Fitting an antibody to a charged helical surface of a DinB family protein

A surface rich in glutamate and lysine poses a chemical problem: its charges are comfortable in water, and a partner that covers them must replace the solvation they lose. This site, on a DinB family protein from Flavobacteriaceae, mixes such charges with nonpolar side chains along several helices and a loop. The binder is an antibody Fv. All structures and effects described here come from computed predictions of the interface, not from measurement.

Target sequence: MNDPKNIAEEFSKNLERFRDLLENCTAEERNWKPSPSSWCLLELLGHLYDEECFDFRARIQHLFEHPNTAPPPIDPQGWVETHAYLKQDYGIAWKRFAKAREESLLWLQKNEEGPWQNEFNHPHFGRMSAALFLTNWLAHDYFHLRQIYKIKALFLEHHRGHSINYAGGL

Starting antibody: VH: EVQLQESGPSLVKPSQTLSLTCSVTGDSVTLRLWSWIRKFPGNKLEYMGYIDLKGITHYHPSLKSRISITRDTSKNQYYLQLNSVTTEDTATYYCASGGYTVWGAGTTVTVSS VL: DIVLTQSPATLSVTPGDSVSLSCRASQSVSTYLHWYQQKSHESPRLLIKYANMLHSGIPSRFSGSGSGTDFTLSINSVETEDFGMYFCQQSSSDPDTFGGGTKLEIK

Modelled complex:
Amino acid sequence: MNDPKNIAEEFSKNLERFRDLLENCTAEERNWKPSPSSWCLLELLGHLYDEECFDFRARIQHLFEHPNTAPPPIDPQGWVETHAYLKQDYGIAWKRFAKAREESLLWLQKNEEGPWQNEFNHPHFGRMSAALFLTNWLAHDYFHLRQIYKIKALFLEHHRGHSINYAGGL
Amino acid sequence: EVQLQESGPSLVKPSQTLSLTCSVTGDSVTLRLWSWIRKFPGNKLEYMGYIDLKGITHYHPSLKSRISITRDTSKNQYYLQLNSVTTEDTATYYCASGGYTVWGAGTTVTVSS
Amino acid sequence: DIVLTQSPATLSVTPGDSVSLSCRASQSVSTYLHWYQQKSHESPRLLIKYANMLHSGIPSRFSGSGSGTDFTLSINSVETEDFGMYFCQQSSSDPDTFGGGTKLEIK
């Protein structure tokens, strides 16, 4: 399952899963936070886009082009403020992420035979390859799909006014 | 082992539609990017277009108005249609996998009245 | 469109010679430059991908170098089976483009 072809197929399936969960949310749901320190769906969309473009895809492309050289640093926590996630239009944020994923899919399909073993030596994590970033990119999808389902379950509880504990644990 | 084989007419008249088939064995037509490339007399290679994993097509801008690439998953085939051909479309036509790592044998098409 | 210029157009050599074939891009293609061989009556065959990565099953006498705009395919000790056409191709910018080719022929 670490074949770039198989991972690209999963990214395509995950885009449809994200579409089903995110594209047509109500205005109340879009901005609702489970707690003051948690993200809402709008913030999560901003994060998904930034990680797609400026983390995983960019770092893989960097290693294809500049092996043995560290990629530029990223600032996911700082991006929430510097990219003003909460001020973005939700529909535009969704379309922007969906377009970025389509571009990623095309790039992965065109570069299946690339130098996936190109790497750099990270001072804390050791050798990090383009293949490692690709694997973590797919894992990142699954972690955020779980997060979205959790937000939706908690929003259901909030909106309906009934405990959901009978259904099980989150 | 992925194998690609082109089939179709060797002679097409000007203004008609050139239609070619690529038969894919050893892999699914739905799981890769699949391309058409042609080689003109004089050894000039030209990318024409491809169909991606989702079935979305991408075309060379110079051909966009008259090219169509489609696929049939039940037959494991994909197709080239080139409308309104002229003698300048005389070439050897190849199907190829994404990244051009596997090529078909090629089929020579002459456009002549 | 990115134009790839290959030189020389024809290179005449004796088996055992070592040769270098040039490909120059009209703008940077970074490392997204690939090399193919085409013998008479055959389809193209991938030799080198991403400037310097030897494709599976290709003899080690083939090697590639370069980045940006200037690229070289090297053949150490040419064998009789190596005669034919050689093409470079870029995948950095749409549309993909091919060079005009270099013919490697027996002297």

Numbering is sequential along each chain. Antibody residues are marked VH or VL, and unmarked residues belong to the target. Each design is compared with the parent sequence, meaning the best design so far.

At the outset, VH lies against Leu106, Gln109 and Lys110 on one target helix, with salt bridges to Lys5, Glu102 and Glu112 nearby. VL covers Phe64, Glu65 and the loop from Glu113 to Pro115.

The first design, VH L31Y + L33P + L53I, ranks far lower and has no reliable pose. In the parent, VH Leu31 grazes Lys5 and Glu9, VH Leu33 rests on Gln109 and Lys110, and VH Leu53 meets Gln109 through packing and a backbone hydrogen bond. Proline and β-branched isoleucine both restrict the backbone and may disturb this fit, though no edit can be singled out.

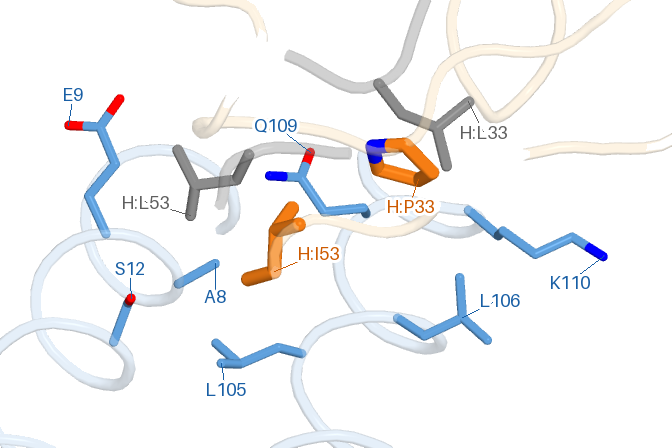
VH L53I and L33P near target Leu106, Gln109 and Lys110, with old side chains in gray, new ones in orange and target residues in blue. Dashes in these pictures mark polar contacts in a single prediction; the text counts only contacts that most of the models share.

VH Y50L + VL M53F also ranks far lower. VH Tyr50 ordinarily touches Leu106, while VL Met53 lies over Gly114 and Pro115. A rigid ring may follow that loop less well than flexible methionine, but the model gives no dependable arrangement in which to check.

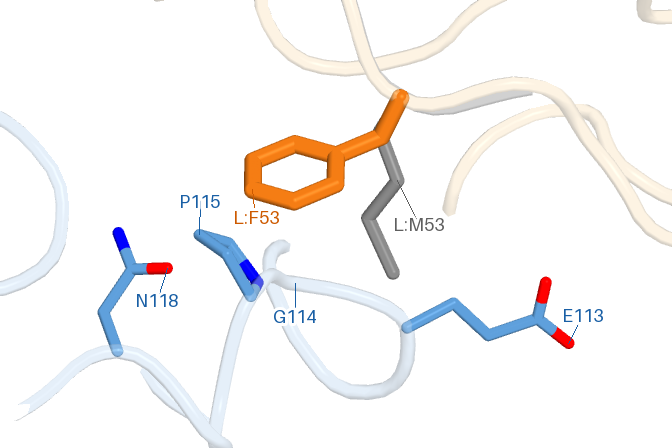
VL M53F beside target Glu113, Gly114 and Pro115.

With VH I56Y and VL T31R + K49N, the ranking falls steeply and the pose becomes uncertain. VH Ile56 has no lasting contact to lose. VL Thr31, however, hydrogen-bonds to the Phe64 backbone, and the framework residue VL Lys49 forms a salt bridge with Glu113. Short, neutral asparagine cannot reproduce that pairing, which is one plausible cost.

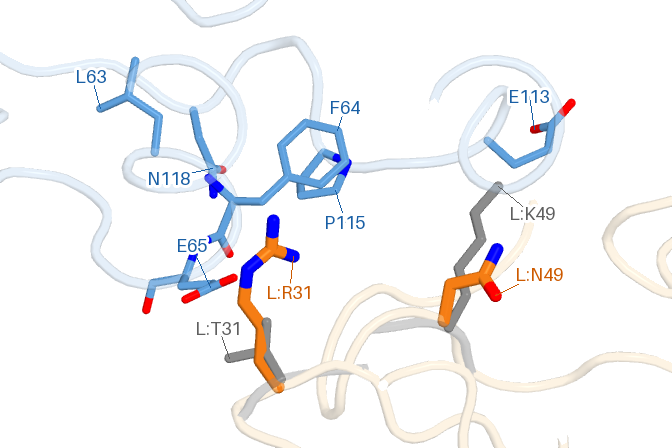
VL T31R and K49N, overlaid on the parent pose, near target Phe64, Glu65 and Glu113.

VH L33Y + D52H ranks much lower. VH Tyr33 keeps the leucine's contacts with Gln109 and Lys110, and VH His52 reaches Leu106, whereas the aspartate only brushed Gln109. Yet VH Leu53 loses its backbone hydrogen bond to Gln109, and VH His58 leaves Leu106. The larger side chains seem to displace their neighbors from the helix.

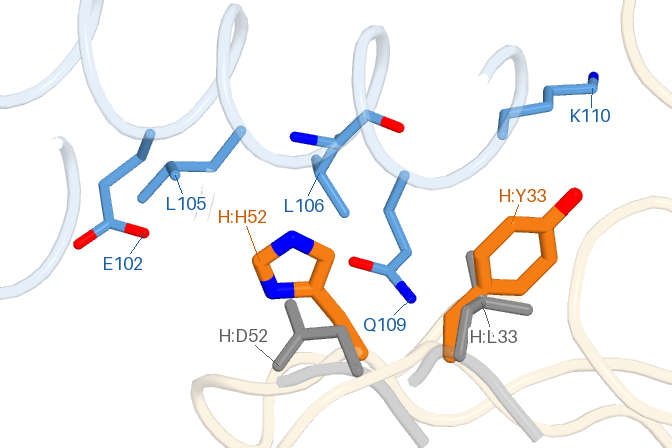
VH L33Y and D52H against target Leu106, Gln109 and Lys110.

A far lower ranking follows VH Y50K + VL Y50D, with no trustworthy pose. Both edits put a charge in place of an aromatic ring. VL Tyr50 has the broader role, contacting Phe64, Glu113, Gly114 and Pro115 and hydrogen-bonding to Asn111. Aspartate would give up much of that surface and bring negative charge close to Glu113.

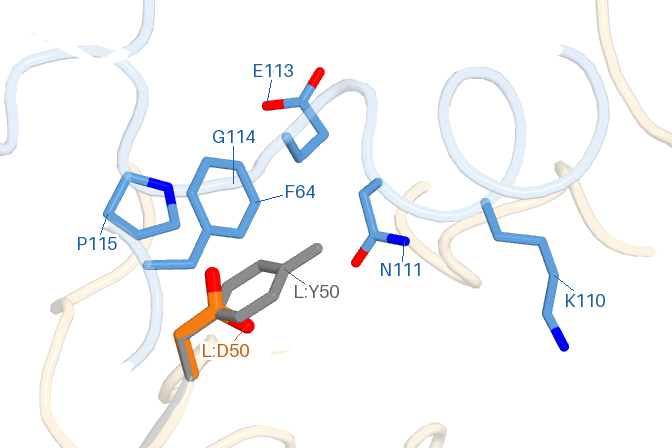
VL Y50D, overlaid on the parent pose, among target Phe64, Asn111, Glu113 and Pro115.

VH L31N + R32D ranks far below the parent, and its placement is unresolved. VH Leu31 makes only glancing contact, but VH Arg32 pairs with Glu112 while sitting near the like charge of Lys5. Reversing the charge might suit Lys5, at the price of turning the Glu112 attraction into repulsion.

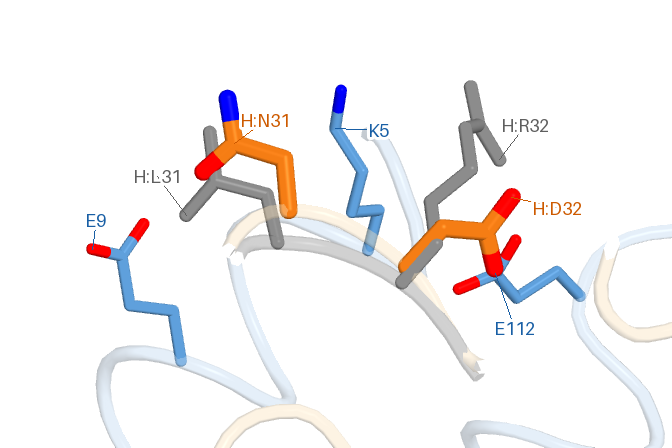
VH R32D and L31N, overlaid on the parent pose, near target Lys5, Glu9 and Glu112.

The design VH L31R + L53E + K54Y ranks far lower, without a settled pose. It introduces charges at two leucines, including the one packed against Gln109, and removes the salt bridge from VH Lys54 to Glu102. Partly burying a glutamate at VH position 53 could be costly, although the effects cannot be separated.

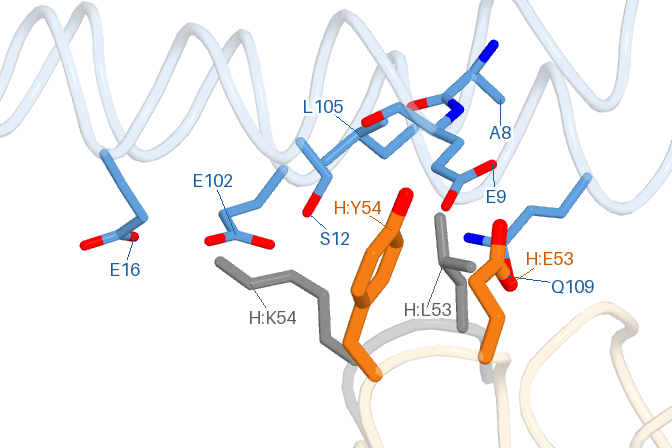
VH K54Y and L53E, overlaid on the parent pose, near target Glu102, Leu105 and Gln109.

VH L33A + Y50D, together with VL Y32H, drops far down the ranking and yields no credible pose. The VH edits shrink side chains that cover Leu106, Gln109 and Lys110. VL Tyr32 lies against Trp107 and Glu65 and hydrogen-bonds to the latter, a reach that histidine may not match. Both chains probably lose packing at once.

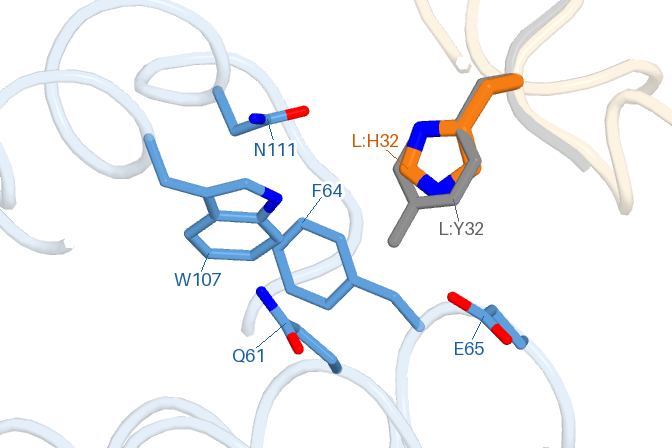
VL Y32H, overlaid on the parent pose, beside target Phe64, Glu65 and Trp107.

VH I56L + VL S92K ranks higher and becomes the parent sequence. Neither isoleucine nor leucine at VH position 56 holds a steady contact. In CDR-L3, however, VL Lys92 forms a salt bridge with Glu65, where serine had no stable partner. This long, positive side chain is the likeliest source of the gain, though it is not tested alone. Elsewhere, VH Leu53 picks up Ala8 and VH Leu33 lets go of Lys110.

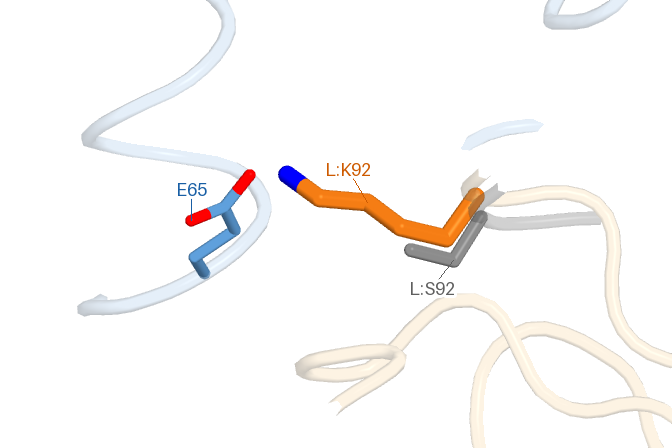
VL S92K beside target Glu65.

Against this new parent, VH D27S + K54F with VL Y32K ranks far lower, and no firm pose emerges. The edits remove the salt bridges from VH Asp27 to Lys5 and from VH Lys54 to Glu16, its partner in this parent. They also take the VL Tyr32 ring away from Phe64, Glu65 and Trp107. Lysine could pair with Glu65, but would be a poor substitute for that broad aromatic face.

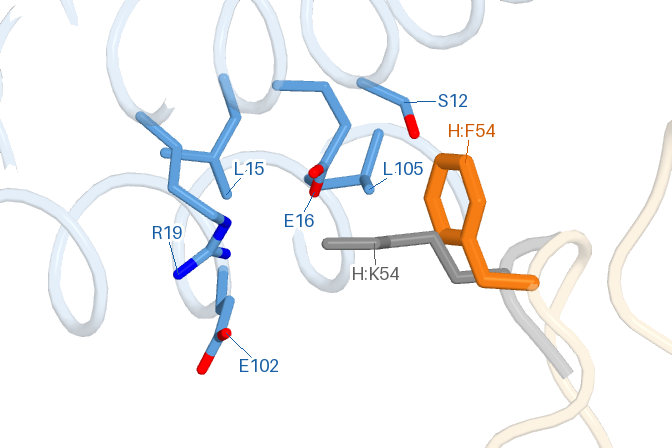
VH K54F, overlaid on the parent pose, near target Glu16, Arg19 and Leu105.

VH L53M + VL D94T leaves the ranking about level, and the parent is retained. VH Met53 preserves both the packing and the backbone hydrogen bond at Gln109, while exchanging Ala8 for Glu9. VL Thr94 merely skims Lys110, with which the aspartate formed a salt bridge. Unless the edits offset each other, methionine is a fair substitute and that ion pair is dispensable.

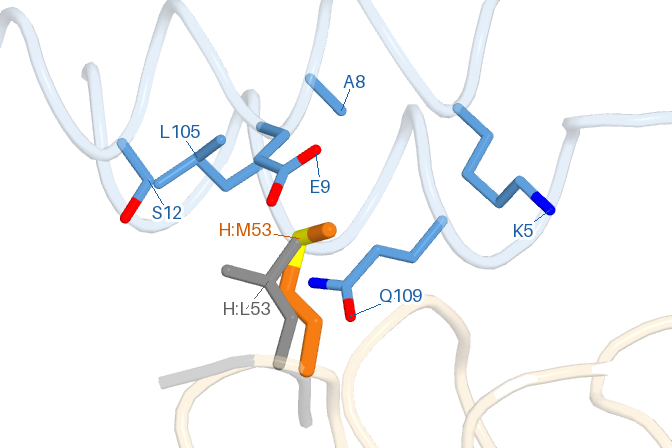
VH L53M near target Ala8, Glu9 and Gln109.

VH Y50W + H58W with VL K92H ranks lower. VH Trp50 adds Lys110 to the tyrosine's contact with Leu106, and VH Asp52 gains a hydrogen bond to Gln109. But VH Trp58 loses the histidine's hold on Leu106, VH Leu53 leaves Ala8, and VL His92 no longer engages Glu65. The result is consistent with a useful role for the VL Lys92 salt bridge, for which larger rings elsewhere do not compensate.

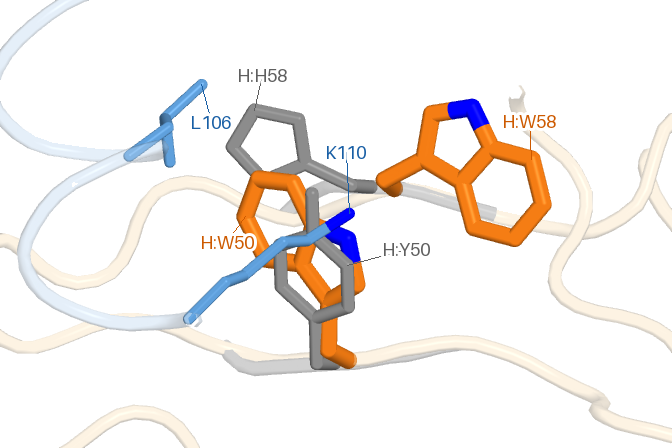
VH Y50W and H58W near target Leu106 and Lys110.

For VH L53S with VL S30D + Y50N, the ranking is far lower and the pose indeterminate. VH Leu53 and VL Tyr50 give way to small polar residues, presumably uncovering Gln109 and the target loop. VL Ser30 hydrogen-bonds to Glu65 in the parent, so aspartate there would set one carboxylate against another.

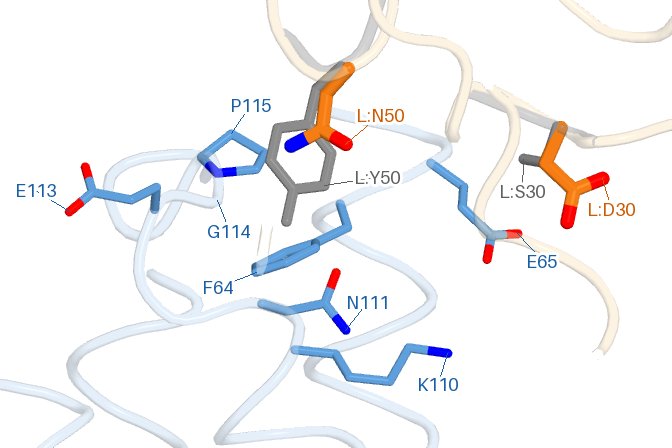
VL Y50N and S30D, overlaid on the parent pose, near target Phe64, Glu65, Asn111 and Glu113.

VH Y50F + VL D94T ranks about the same as the parent and is not carried forward. VH Phe50 meets Leu106 as tyrosine does, suggesting that the hydroxyl matters little. VL Thr94 again gives up the salt bridge to Lys110, while VH Leu33 regains contact with that lysine.

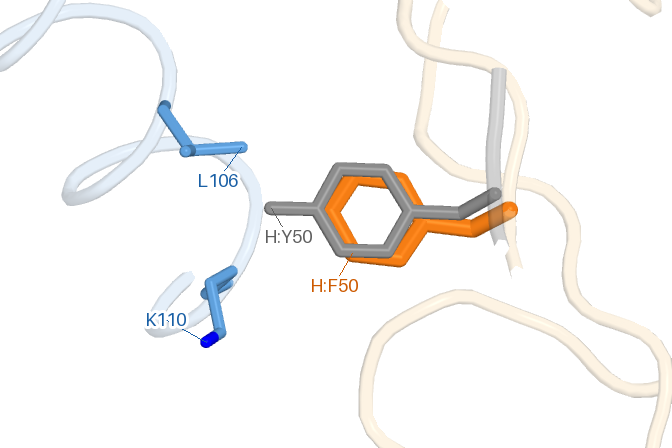
VH Y50F beside target Leu106 and Lys110.

Little changes in rank with VH Y50S + VL D96R, so the parent stays. VH Ser50 loses Leu106, but VH Leu33 takes up contact with it. VL Arg96 packs against Lys110 despite their like charges, replacing the aspartate's salt bridge. New packing may balance these losses. The VH Tyr50 ring is thus not indispensable, and the earlier declines involving this position may owe much to the accompanying edits.

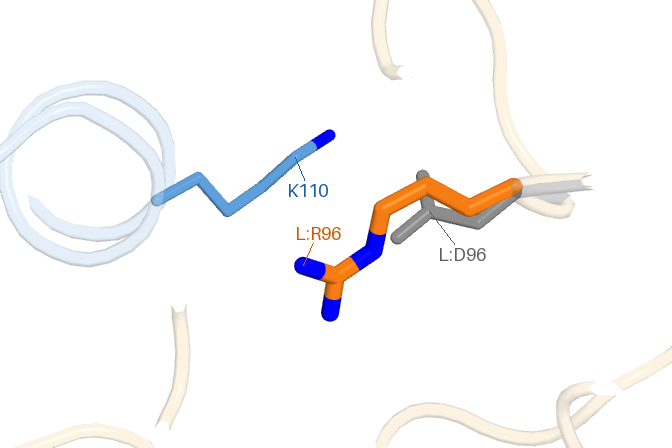
VL D96R beside target Lys110.

VH T101R + VL T31V ranks higher, and both edits are kept. In CDR-H3, VH Arg101 maintains the threonine's contact with Glu113 and adds a salt bridge. VL Val31, similar in shape to threonine, gives up the hydrogen bond to the Phe64 backbone and packs against Glu65. VL Tyr50 also settles against Asn111, while VH Asp27 loses its pairing with Lys5. Better charge matching and closer packing may both contribute.

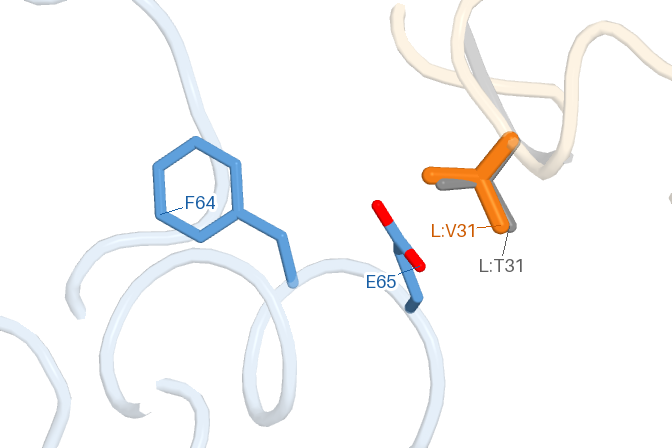
VL T31V beside target Phe64 and Glu65.

VH T30A + D52G + K54L ranks higher than that parent and is adopted. VH position 30 has no persistent contact before or after. VH Lys54, by now only grazing the target, becomes a leucine seated on Ser12 and Leu105. VH Gly52 hardly touches the helix, but losing the aspartate may let its neighbors approach: VH Leu56 now meets Glu102, and VH Leu31 gains packing on Glu9 and a backbone hydrogen bond to Gln109. These gains appear to outweigh the lost packing of VL Tyr32 on Trp107 and VL Tyr50 on Asn111.

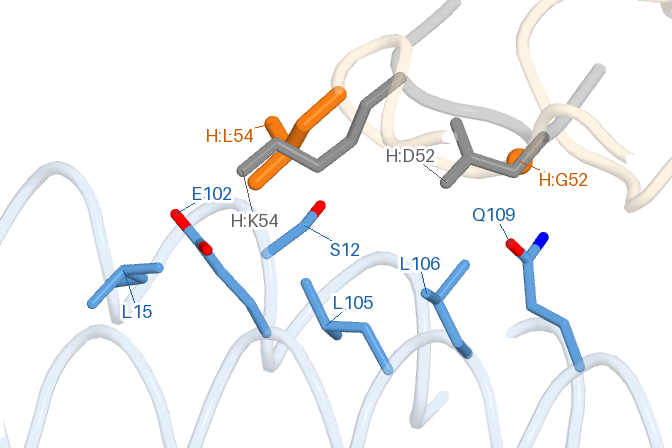
VH K54L and D52G near target Ser12, Leu105, Leu106 and Gln109.

This last design is the best overall. It carries VH T30A + D52G + K54L + I56L + T101R and VL T31V + S92K, ranks far higher than the start, and has a confidently predicted interface.

Final antibody: VH: EVQLQESGPSLVKPSQTLSLTCSVTGDSVALRLWSWIRKFPGNKLEYMGYIGLLGLTHYHPSLKSRISITRDTSKNQYYLQLNSVTTEDTATYYCASGGYRVWGAGTTVTVSS VL: DIVLTQSPATLSVTPGDSVSLSCRASQSVSVYLHWYQQKSHESPRLLIKYANMLHSGIPSRFSGSGSGTDFTLSINSVETEDFGMYFCQQSKSDPDTFGGGTKLEIK

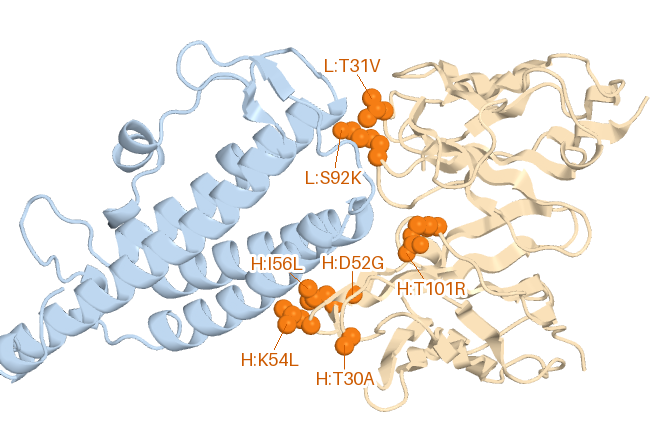
The whole final complex, with the target pale blue, the antibody pale orange and side chains that differ from the start shown as orange spheres.

On the helical side, the predictions favor aliphatic packing. Leucines at VH positions 31, 33, 53, 54 and 56 cover a patch centered on Leu105, Leu106 and Gln109, with backbone hydrogen bonds to Gln109 from VH Leu31 and Leu53. Methionine appears acceptable at VH position 53, and a very small residue seems to suit VH position 52. VH position 50 and the salt bridges to Lys110 leave more freedom.

Across the rest of the site, they favor aromatic cover bordered by positive charge. VL Tyr32 lies on Phe64 and Glu65, with compact VL Val31 alongside, while VL Tyr50 and Met53 cover the loop. VL Lys92 pairs with Glu65 and VL Lys49 with Glu113. VH Arg101 also contacts Glu113, although its salt bridge does not persist in the final model.

The changes to avoid are acidic residues facing these glutamates, small or charged replacements for the two VL tyrosines, and bulky rings at VH positions 33, 52 and 54. Because every edit comes in combination, these preferences are inferred from patterns across designs, and any gain in affinity remains a prediction.